Mutating a minibinder against an iron-sulfur cluster biosynthesis protein

The target was an iron-sulfur cluster biosynthesis family protein from Bacillaceae, or possibly one domain of it, with this sequence: MEFIITESAEEQLKKLNIVPLCLRIDIQPVGTCSAVVDIDLTLDERQHDDVIFEKNGLTILANSFARDYLGSKVKLDHVAAFRLTTPNETLAYGLSVKRK

Its binding site included a largely nonpolar stretch from P29 to V37, most of it loop. A helical segment contributed F65, D68, Y69 and L70, and a region of strand and loop supplied T86, N88, E89 and L91.

The starting design was a helical minibinder of 88 residues: PNLTEEQLREIYRKMMEIVERSPDFDGFEEFRELMEEIMKEYGLSEEDLMEVFSELMEKAYDNVPKEMEAVLIRYMHRYMMYLKALNQ

This is the structural model for those sequences.
Amino acid sequence: MEFIITESAEEQLKKLNIVPLCLRIDIQPVGTCSAVVDIDLTLDERQHDDVIFEKNGLTILANSFARDYLGSKVKLDHVAAFRLTTPNETLAYGLSVKRK
Amino acid sequence: PNLTEEQLREIYRKMMEIVERSPDFDGFEEFRELMEEIMKEYGLSEEDLMEVFSELMEKAYDNVPKEMEAVLIRYMHRYMMYLKALNQ
């Protein structure tokens, strides 16, 4: 998996003043139906080999389901809010960092 | 919706052909066309299609690799978001 974070997204994450910062790409089914998901950016702690990116005090986490869902190339960006994109689609937009 | 088990298996088979061929999500145009055909053929509303998706995921049609399940769910989710965008 290739994970890219833009300068704009890094700048916005630095404004949180959390060092080190550990952020989960959290992908969960909606309700009891597993065909639709919610995607969130959540402050979290690393668990069993779930790190997909680590640089300059920033750690990005995704469990095995999230990694399979995200695909081979994922970018975290910030324009008006955080968004997750791939070459083929925007997976999520209007994201903010959530506490647990 | 009142689809038979045979109809559900055929829908699942057609969906998985796309999923297995395009696991890195470059098959959405083909998937969208398939969903449009299915909705028209069976007269399914958006709510009906969500129920069909849920039923397909519950049945799992055993022995589906976990990574293919996530890929299928992403195709399904993208189509549901596409439908919501059309209704706005």

It met the target mainly through its fourth helix, with further contacts from the third helix and a loop. All structures and binding effects described here were computed, and only experiments could confirm them.

The first mutant carried R78H. In the binder's fourth helix, R78 had formed a salt bridge with target E89 and a hydrogen bond to the backbone of target N88. In comparison to the starting design, the mutant showed a loss of predicted affinity. Histidine still hydrogen-bonded to E89, but the salt bridge and the bond to N88 were gone, suggesting that a long, positive side chain suited this acidic spot better.

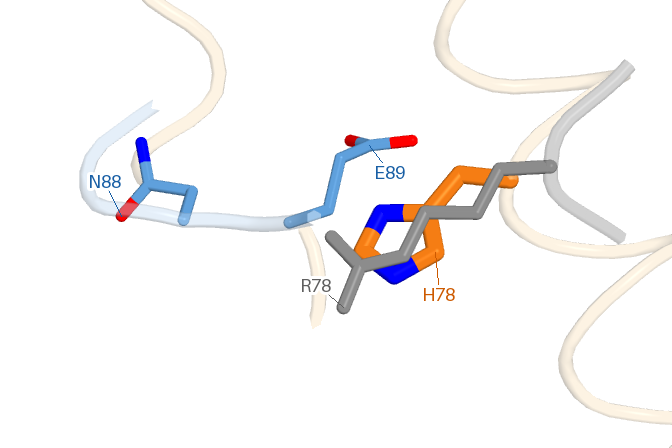
R78H beside target N88 and E89, with the old side chain in gray, the new one in orange and target residues in blue. In every panel, a dashed line is a polar contact in that particular model; only those that persist from model to model count as bonds in the text.

R74M changed another arginine of the same helix, one that hydrogen-bonded to target T86 and the backbone of Y69 and L70, lay against Y69 and L91, and formed a salt bridge with E89. When introduced into the binder, it severely impaired predicted binding. The mutant could not be placed reliably on the target, probably because methionine offered neither the charge nor the hydrogen bond donors of arginine.

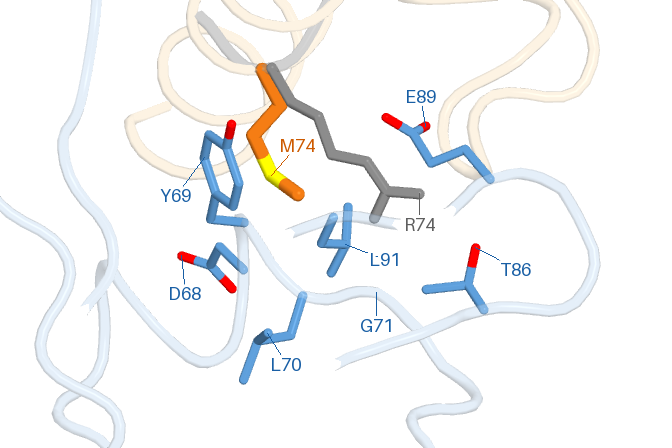
R74M, overlaid on the earlier design's pose, with target D68, Y69, L70, G71, T86, E89 and L91.

E47D/E67K altered two binder glutamates: E47 in the third helix made no lasting target contact, while E67 in the fourth rested against target D68. The pair was a predicted gain for binding and was carried forward in the best design so far. K67 still touched D68, and binder M80 gained contacts with target A35 and V36. Replacing a negative charge beside an aspartate plausibly relieved repulsion, although neither mutation was tested alone.

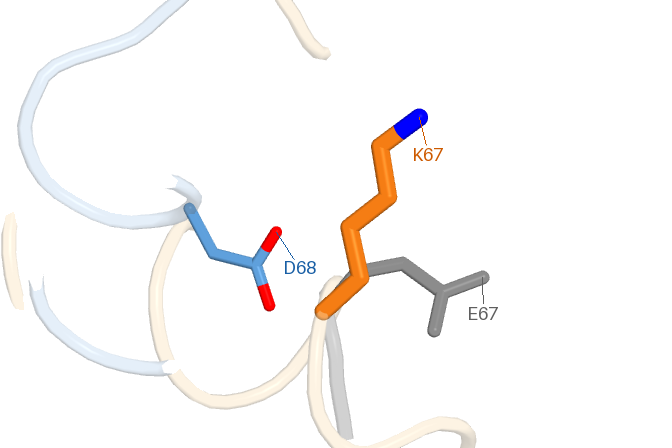
E67K beside target D68.

A70I enlarged a fourth-helix alanine that sat against target F65 and D68. As a variant of the best design so far, it was predicted to be a much weaker binder. Isoleucine kept both contacts and reached target Y69, but binder I73 lost its contact with F65. The branched side chain may have crowded a closely fitting part of the interface.

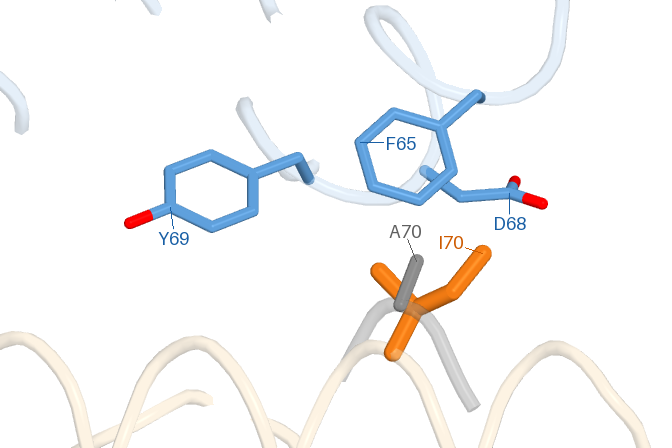
A70I with target F65, D68 and Y69.

I73F lay one helical turn along, where the binder's isoleucine touched only target F65. With it in place, modelled binding was stronger, and E47D/E67K/I73F became the best design so far. Phenylalanine reached target P29, V36, V37 and Y69 as well as F65. Binder M50 and M76 gained contact with V36, although some contacts with target S34 and A35 were lost. The larger ring appeared to fill a hydrophobic space between the target's valines and its aromatic residues.

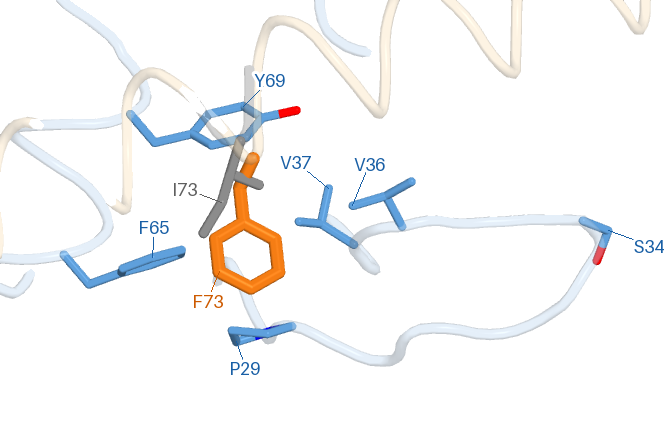
I73F among target P29, S34, V36, V37, F65 and Y69.

M50K replaced a methionine in the binder's third helix that lay against target G31 and V36. This mutant was dropped, since it was predicted to bind far worse. Lysine touched target S34 instead, binder M76 and H77 lost contacts with V36, and H77 lost its hydrogen bond to target V37. New contacts from binder D24 and F25 did not compensate. A charge was probably poorly suited to the nonpolar surface around V36.

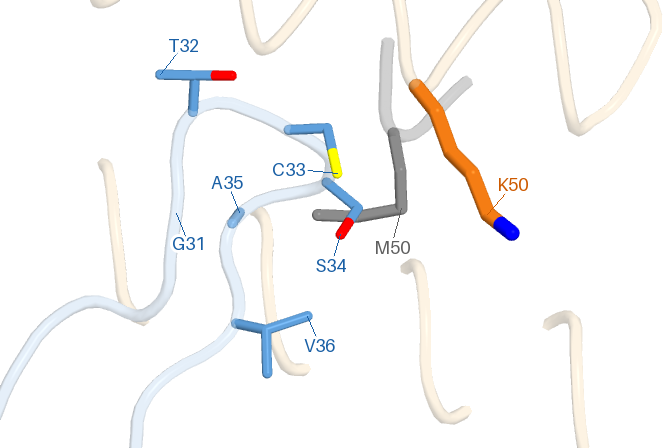
M50K beside the target loop from G31 to V36.

R32K/M50K combined the same change, facing target G31 and V36, with one at a second-helix arginine outside the interface. Compared with the best design so far, the double mutant showed a large loss of computed affinity. K50 again met target S34, and this time binder F73 lost target F65 and Y69. M50K alone had been enough for such a loss, so little could be inferred about R32K.

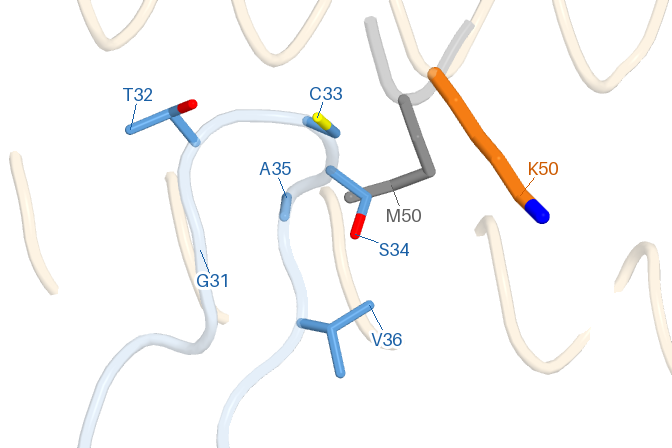
M50K in the R32K/M50K mutant, with target residues G31 to V36.

A60D put a negative charge at a binder loop position that had no regular partner on the target. It had essentially no effect on predicted binding and was not kept. The aspartate also stayed clear of the target, which probably explained the tolerance.

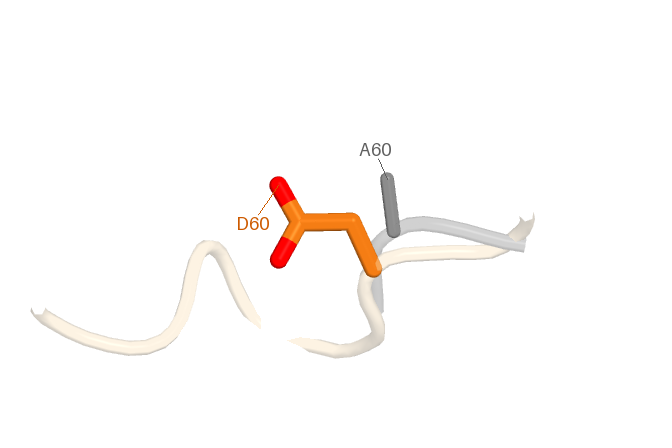
A60D, with no target residue near enough to be drawn.

R74F substituted an aromatic ring for the binder arginine that paired with target E89 and bonded to the backbone of Y69 and L70. The prediction was a heavy loss for binding, and no dependable bound arrangement emerged. A ring could in principle cover target Y69 and L91, but could not replace those polar interactions.

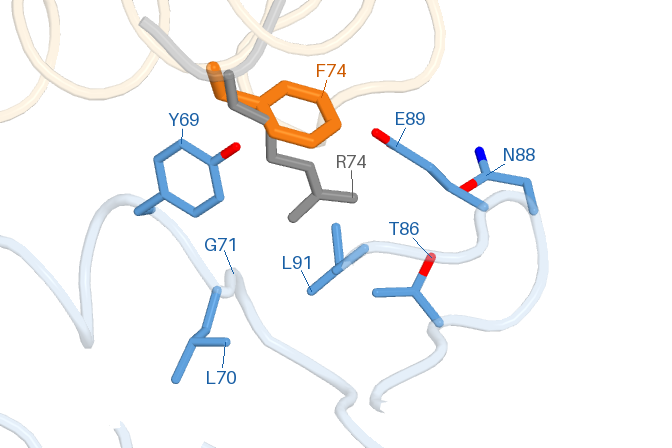
R74F, overlaid on the earlier design's pose, with target residues including Y69, L70, E89 and L91.

F53L shrank a residue of the binder's third helix that touched target V36. The result was a weaker predicted binder than the best design so far. Leucine made no consistent target contact, binder M50 lost V36, and F73 lost target V37 and Y69, although binder S54 and M57 picked up contacts with the target loop. The phenylalanine ring may have helped to position its hydrophobic neighbors.

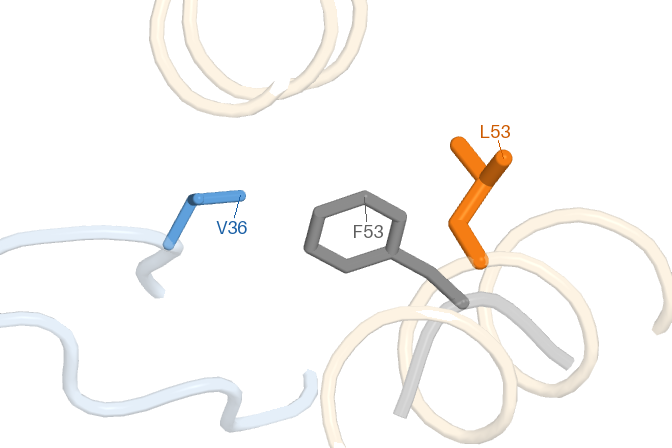
F53L beside target V36.

M50K/L56I changed two third-helix residues, the methionine against target G31 and V36 and a leucine outside the interface. With both in place, modelled binding was far weaker than for the best design so far. K50 only grazed target C33 and S34, and binder F73 and M76 both lost V36. As before, the lysine was the likely cause.

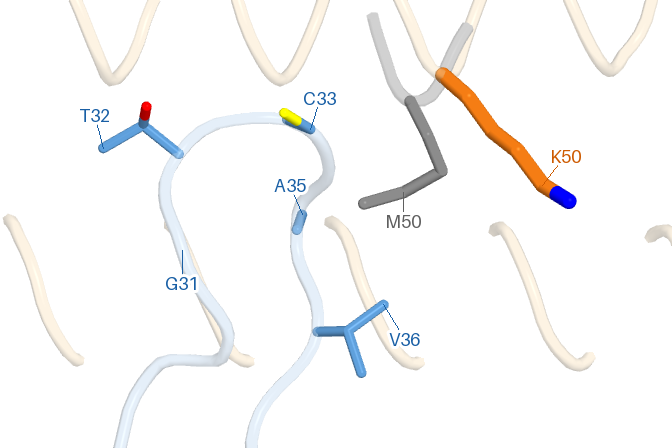
M50K in the M50K/L56I mutant, with target G31, T32, C33, A35 and V36.

R74N placed a short, neutral amide where the binder's arginine linked target E89 to the backbone of Y69 and L70. The mutant was discarded, with far worse predicted binding and no credible position on the target. Asparagine can donate hydrogen bonds, but it presumably lacked the reach and charge needed here.

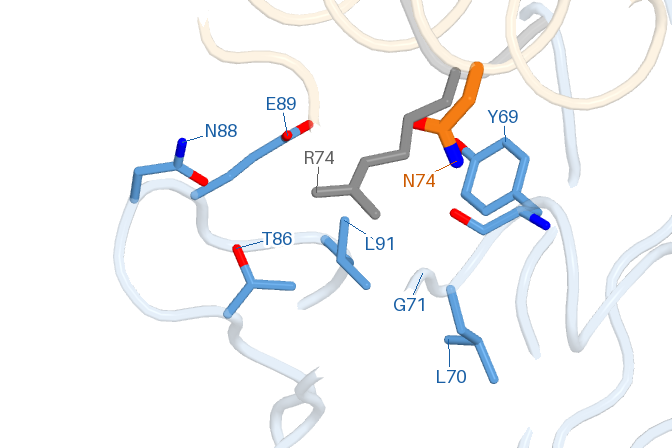
R74N, overlaid on the earlier design's pose, with target residues including Y69, L70, E89 and L91.

Y12F/D48E made conservative changes in the binder's first and third helices, at positions without persistent target contacts. Relative to the best design so far, it showed no appreciable change in predicted affinity and was not retained. Neither new residue engaged the target, and the loss of the contact between binder M50 and target V36 carried no evident cost.

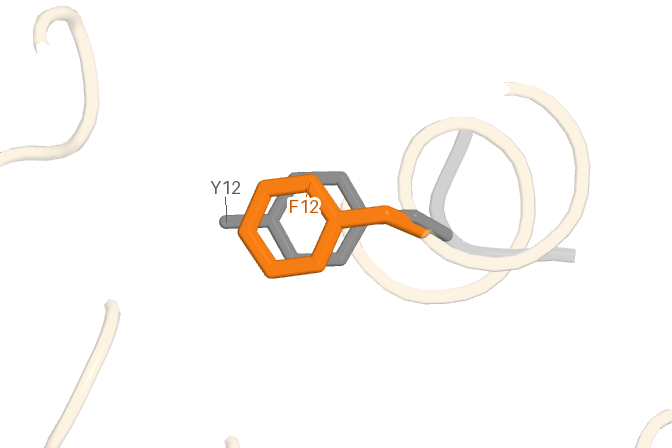
Y12F, with no target residue near enough to be drawn.

H77F replaced a fourth-helix histidine that nestled against target A35, V36 and V37 and hydrogen-bonded to the backbone of both valines. The mutation greatly impaired computed binding and left the binder's placement uncertain. Phenylalanine has no ring nitrogens, so the backbone hydrogen bonds were probably what it failed to replace, though its extra bulk may also have mattered.

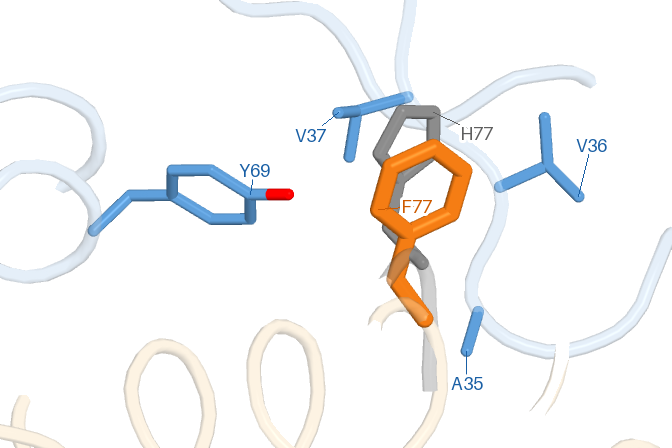
H77F with target A35, V36, V37 and Y69.

E36D/F53L shortened a second-helix glutamate outside the interface and again removed the binder ring that touched target V36. Together the mutations were a large predicted loss for binding. Neither new residue held a target contact, binder M50 lost V36, and F73 and H77 each lost an interaction with target V37. The contacts did not clearly explain why the loss was greater than for F53L alone.

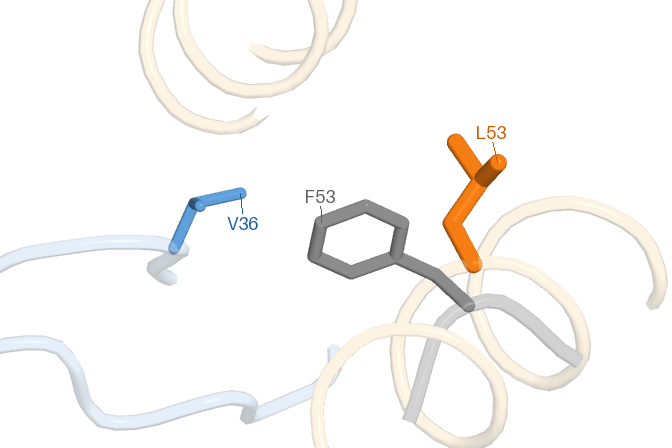
F53L in the E36D/F53L mutant, beside target V36.

D47Y/A70D altered binder D47, which just brushed target C33, and A70, which fitted against target F65, D68 and Y69. This mutant was predicted to be a much weaker binder than the best design so far, and it gave no trustworthy complex. An aspartate pressed against aromatic rings and the negative D68 was a plausible cause, but its effect could not be separated from that of D47Y.

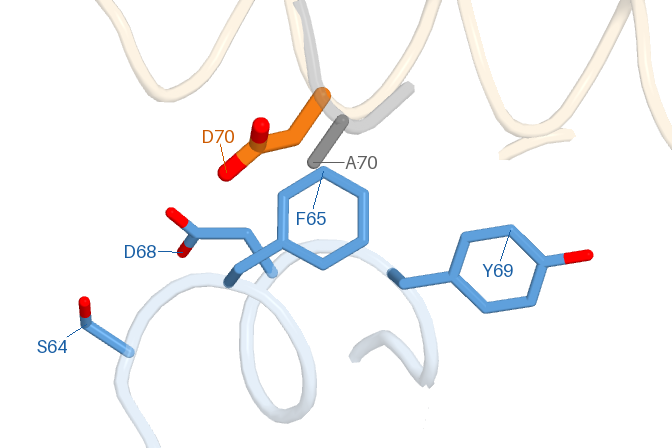
A70D, overlaid on the earlier design's pose, with target S64, F65, D68 and Y69.

M76A trimmed a fourth-helix methionine that touched target V36. With alanine in place, predicted binding was weaker than for the best design so far. A76 still touched V36, but binder M50 no longer did, while S54 and M80 gained contacts along the target loop. The smaller side chain probably buried the valine less completely.

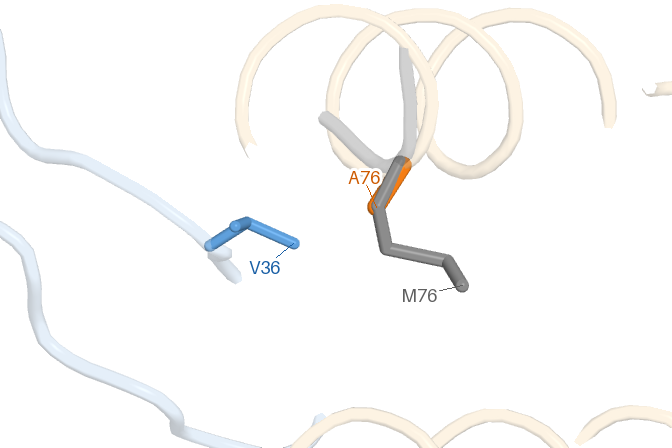
M76A beside target V36.

R74K kept the positive charge of the binder residue that contacted target Y69, L70, E89 and L91. It was set aside, as predicted binding was far worse and no bound geometry could be assigned with confidence. Charge alone was apparently insufficient: arginine's flat guanidinium group can bridge separate acceptors in a way that lysine's single amino group cannot easily match.

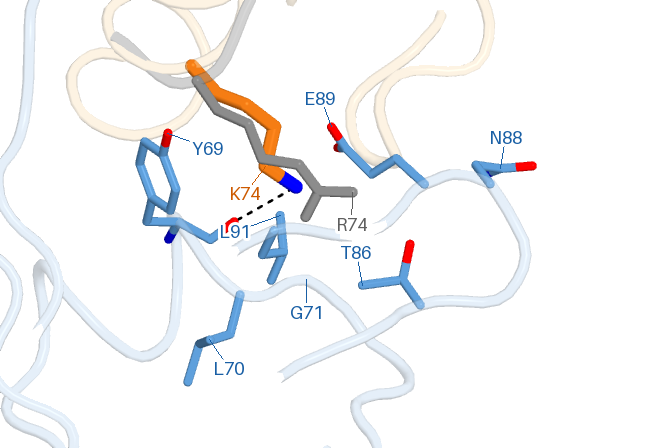
R74K with target residues including Y69, L70, E89 and L91.

R74W exchanged the same arginine, with its salt bridge to target E89 and bonds to the backbone of Y69 and L70, for a large indole ring. Against the best design so far, the mutant showed a steep loss of predicted affinity and had no reliable placement. Size and a lone hydrogen bond donor seemed unable to reproduce the arginine's network.

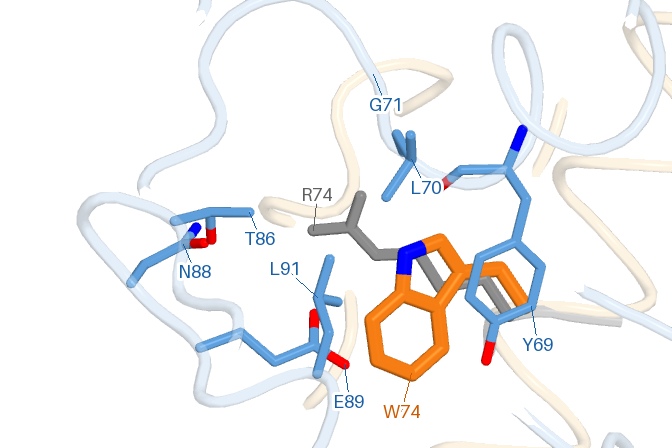
R74W, overlaid on the earlier design's pose, with target residues including Y69, L70, E89 and L91.

The best design overall was E47D/E67K/I73F, which had a confidently modelled interface and was predicted to bind far better than the starting design. Its sequence was: PNLTEEQLREIYRKMMEIVERSPDFDGFEEFRELMEEIMKEYGLSEDDLMEVFSELMEKAYDNVPKKMEAVLFRYMHRYMMYLKALNQ

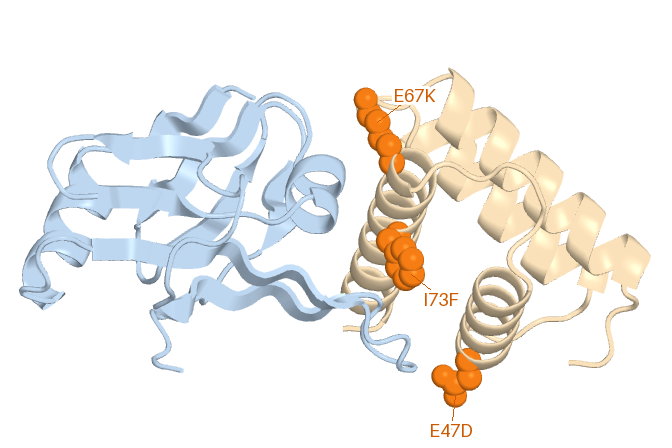
The final complex, with the target in pale blue, the binder in pale orange and the side chains that differ from the start as orange spheres.

For this target, the predictions favored a binder whose fourth helix combined precise polar contacts with hydrophobic packing. Arginine was preferred at position 74, where it joined target E89 to the backbone of Y69 and L70 and every replacement tried fared far worse. Histidine at 77 supplied hydrogen bonds to the backbone of target V36 and V37, and arginine at 78 added a salt bridge to E89. Phenylalanine at 73 spanned the hydrophobic surface from those valines to target F65 and Y69, while the large nonpolar binder residues M50, F53 and M76 surrounded V36. Position 70 was best left small, and lysine at 67 was a reasonable partner for target D68, though tested only alongside E47D. The predictions argued against a positive charge at 50, smaller side chains at 53 or 76, bulk or probably negative charge at 70, and any weakening of the polar contacts made by positions 74, 77 and 78.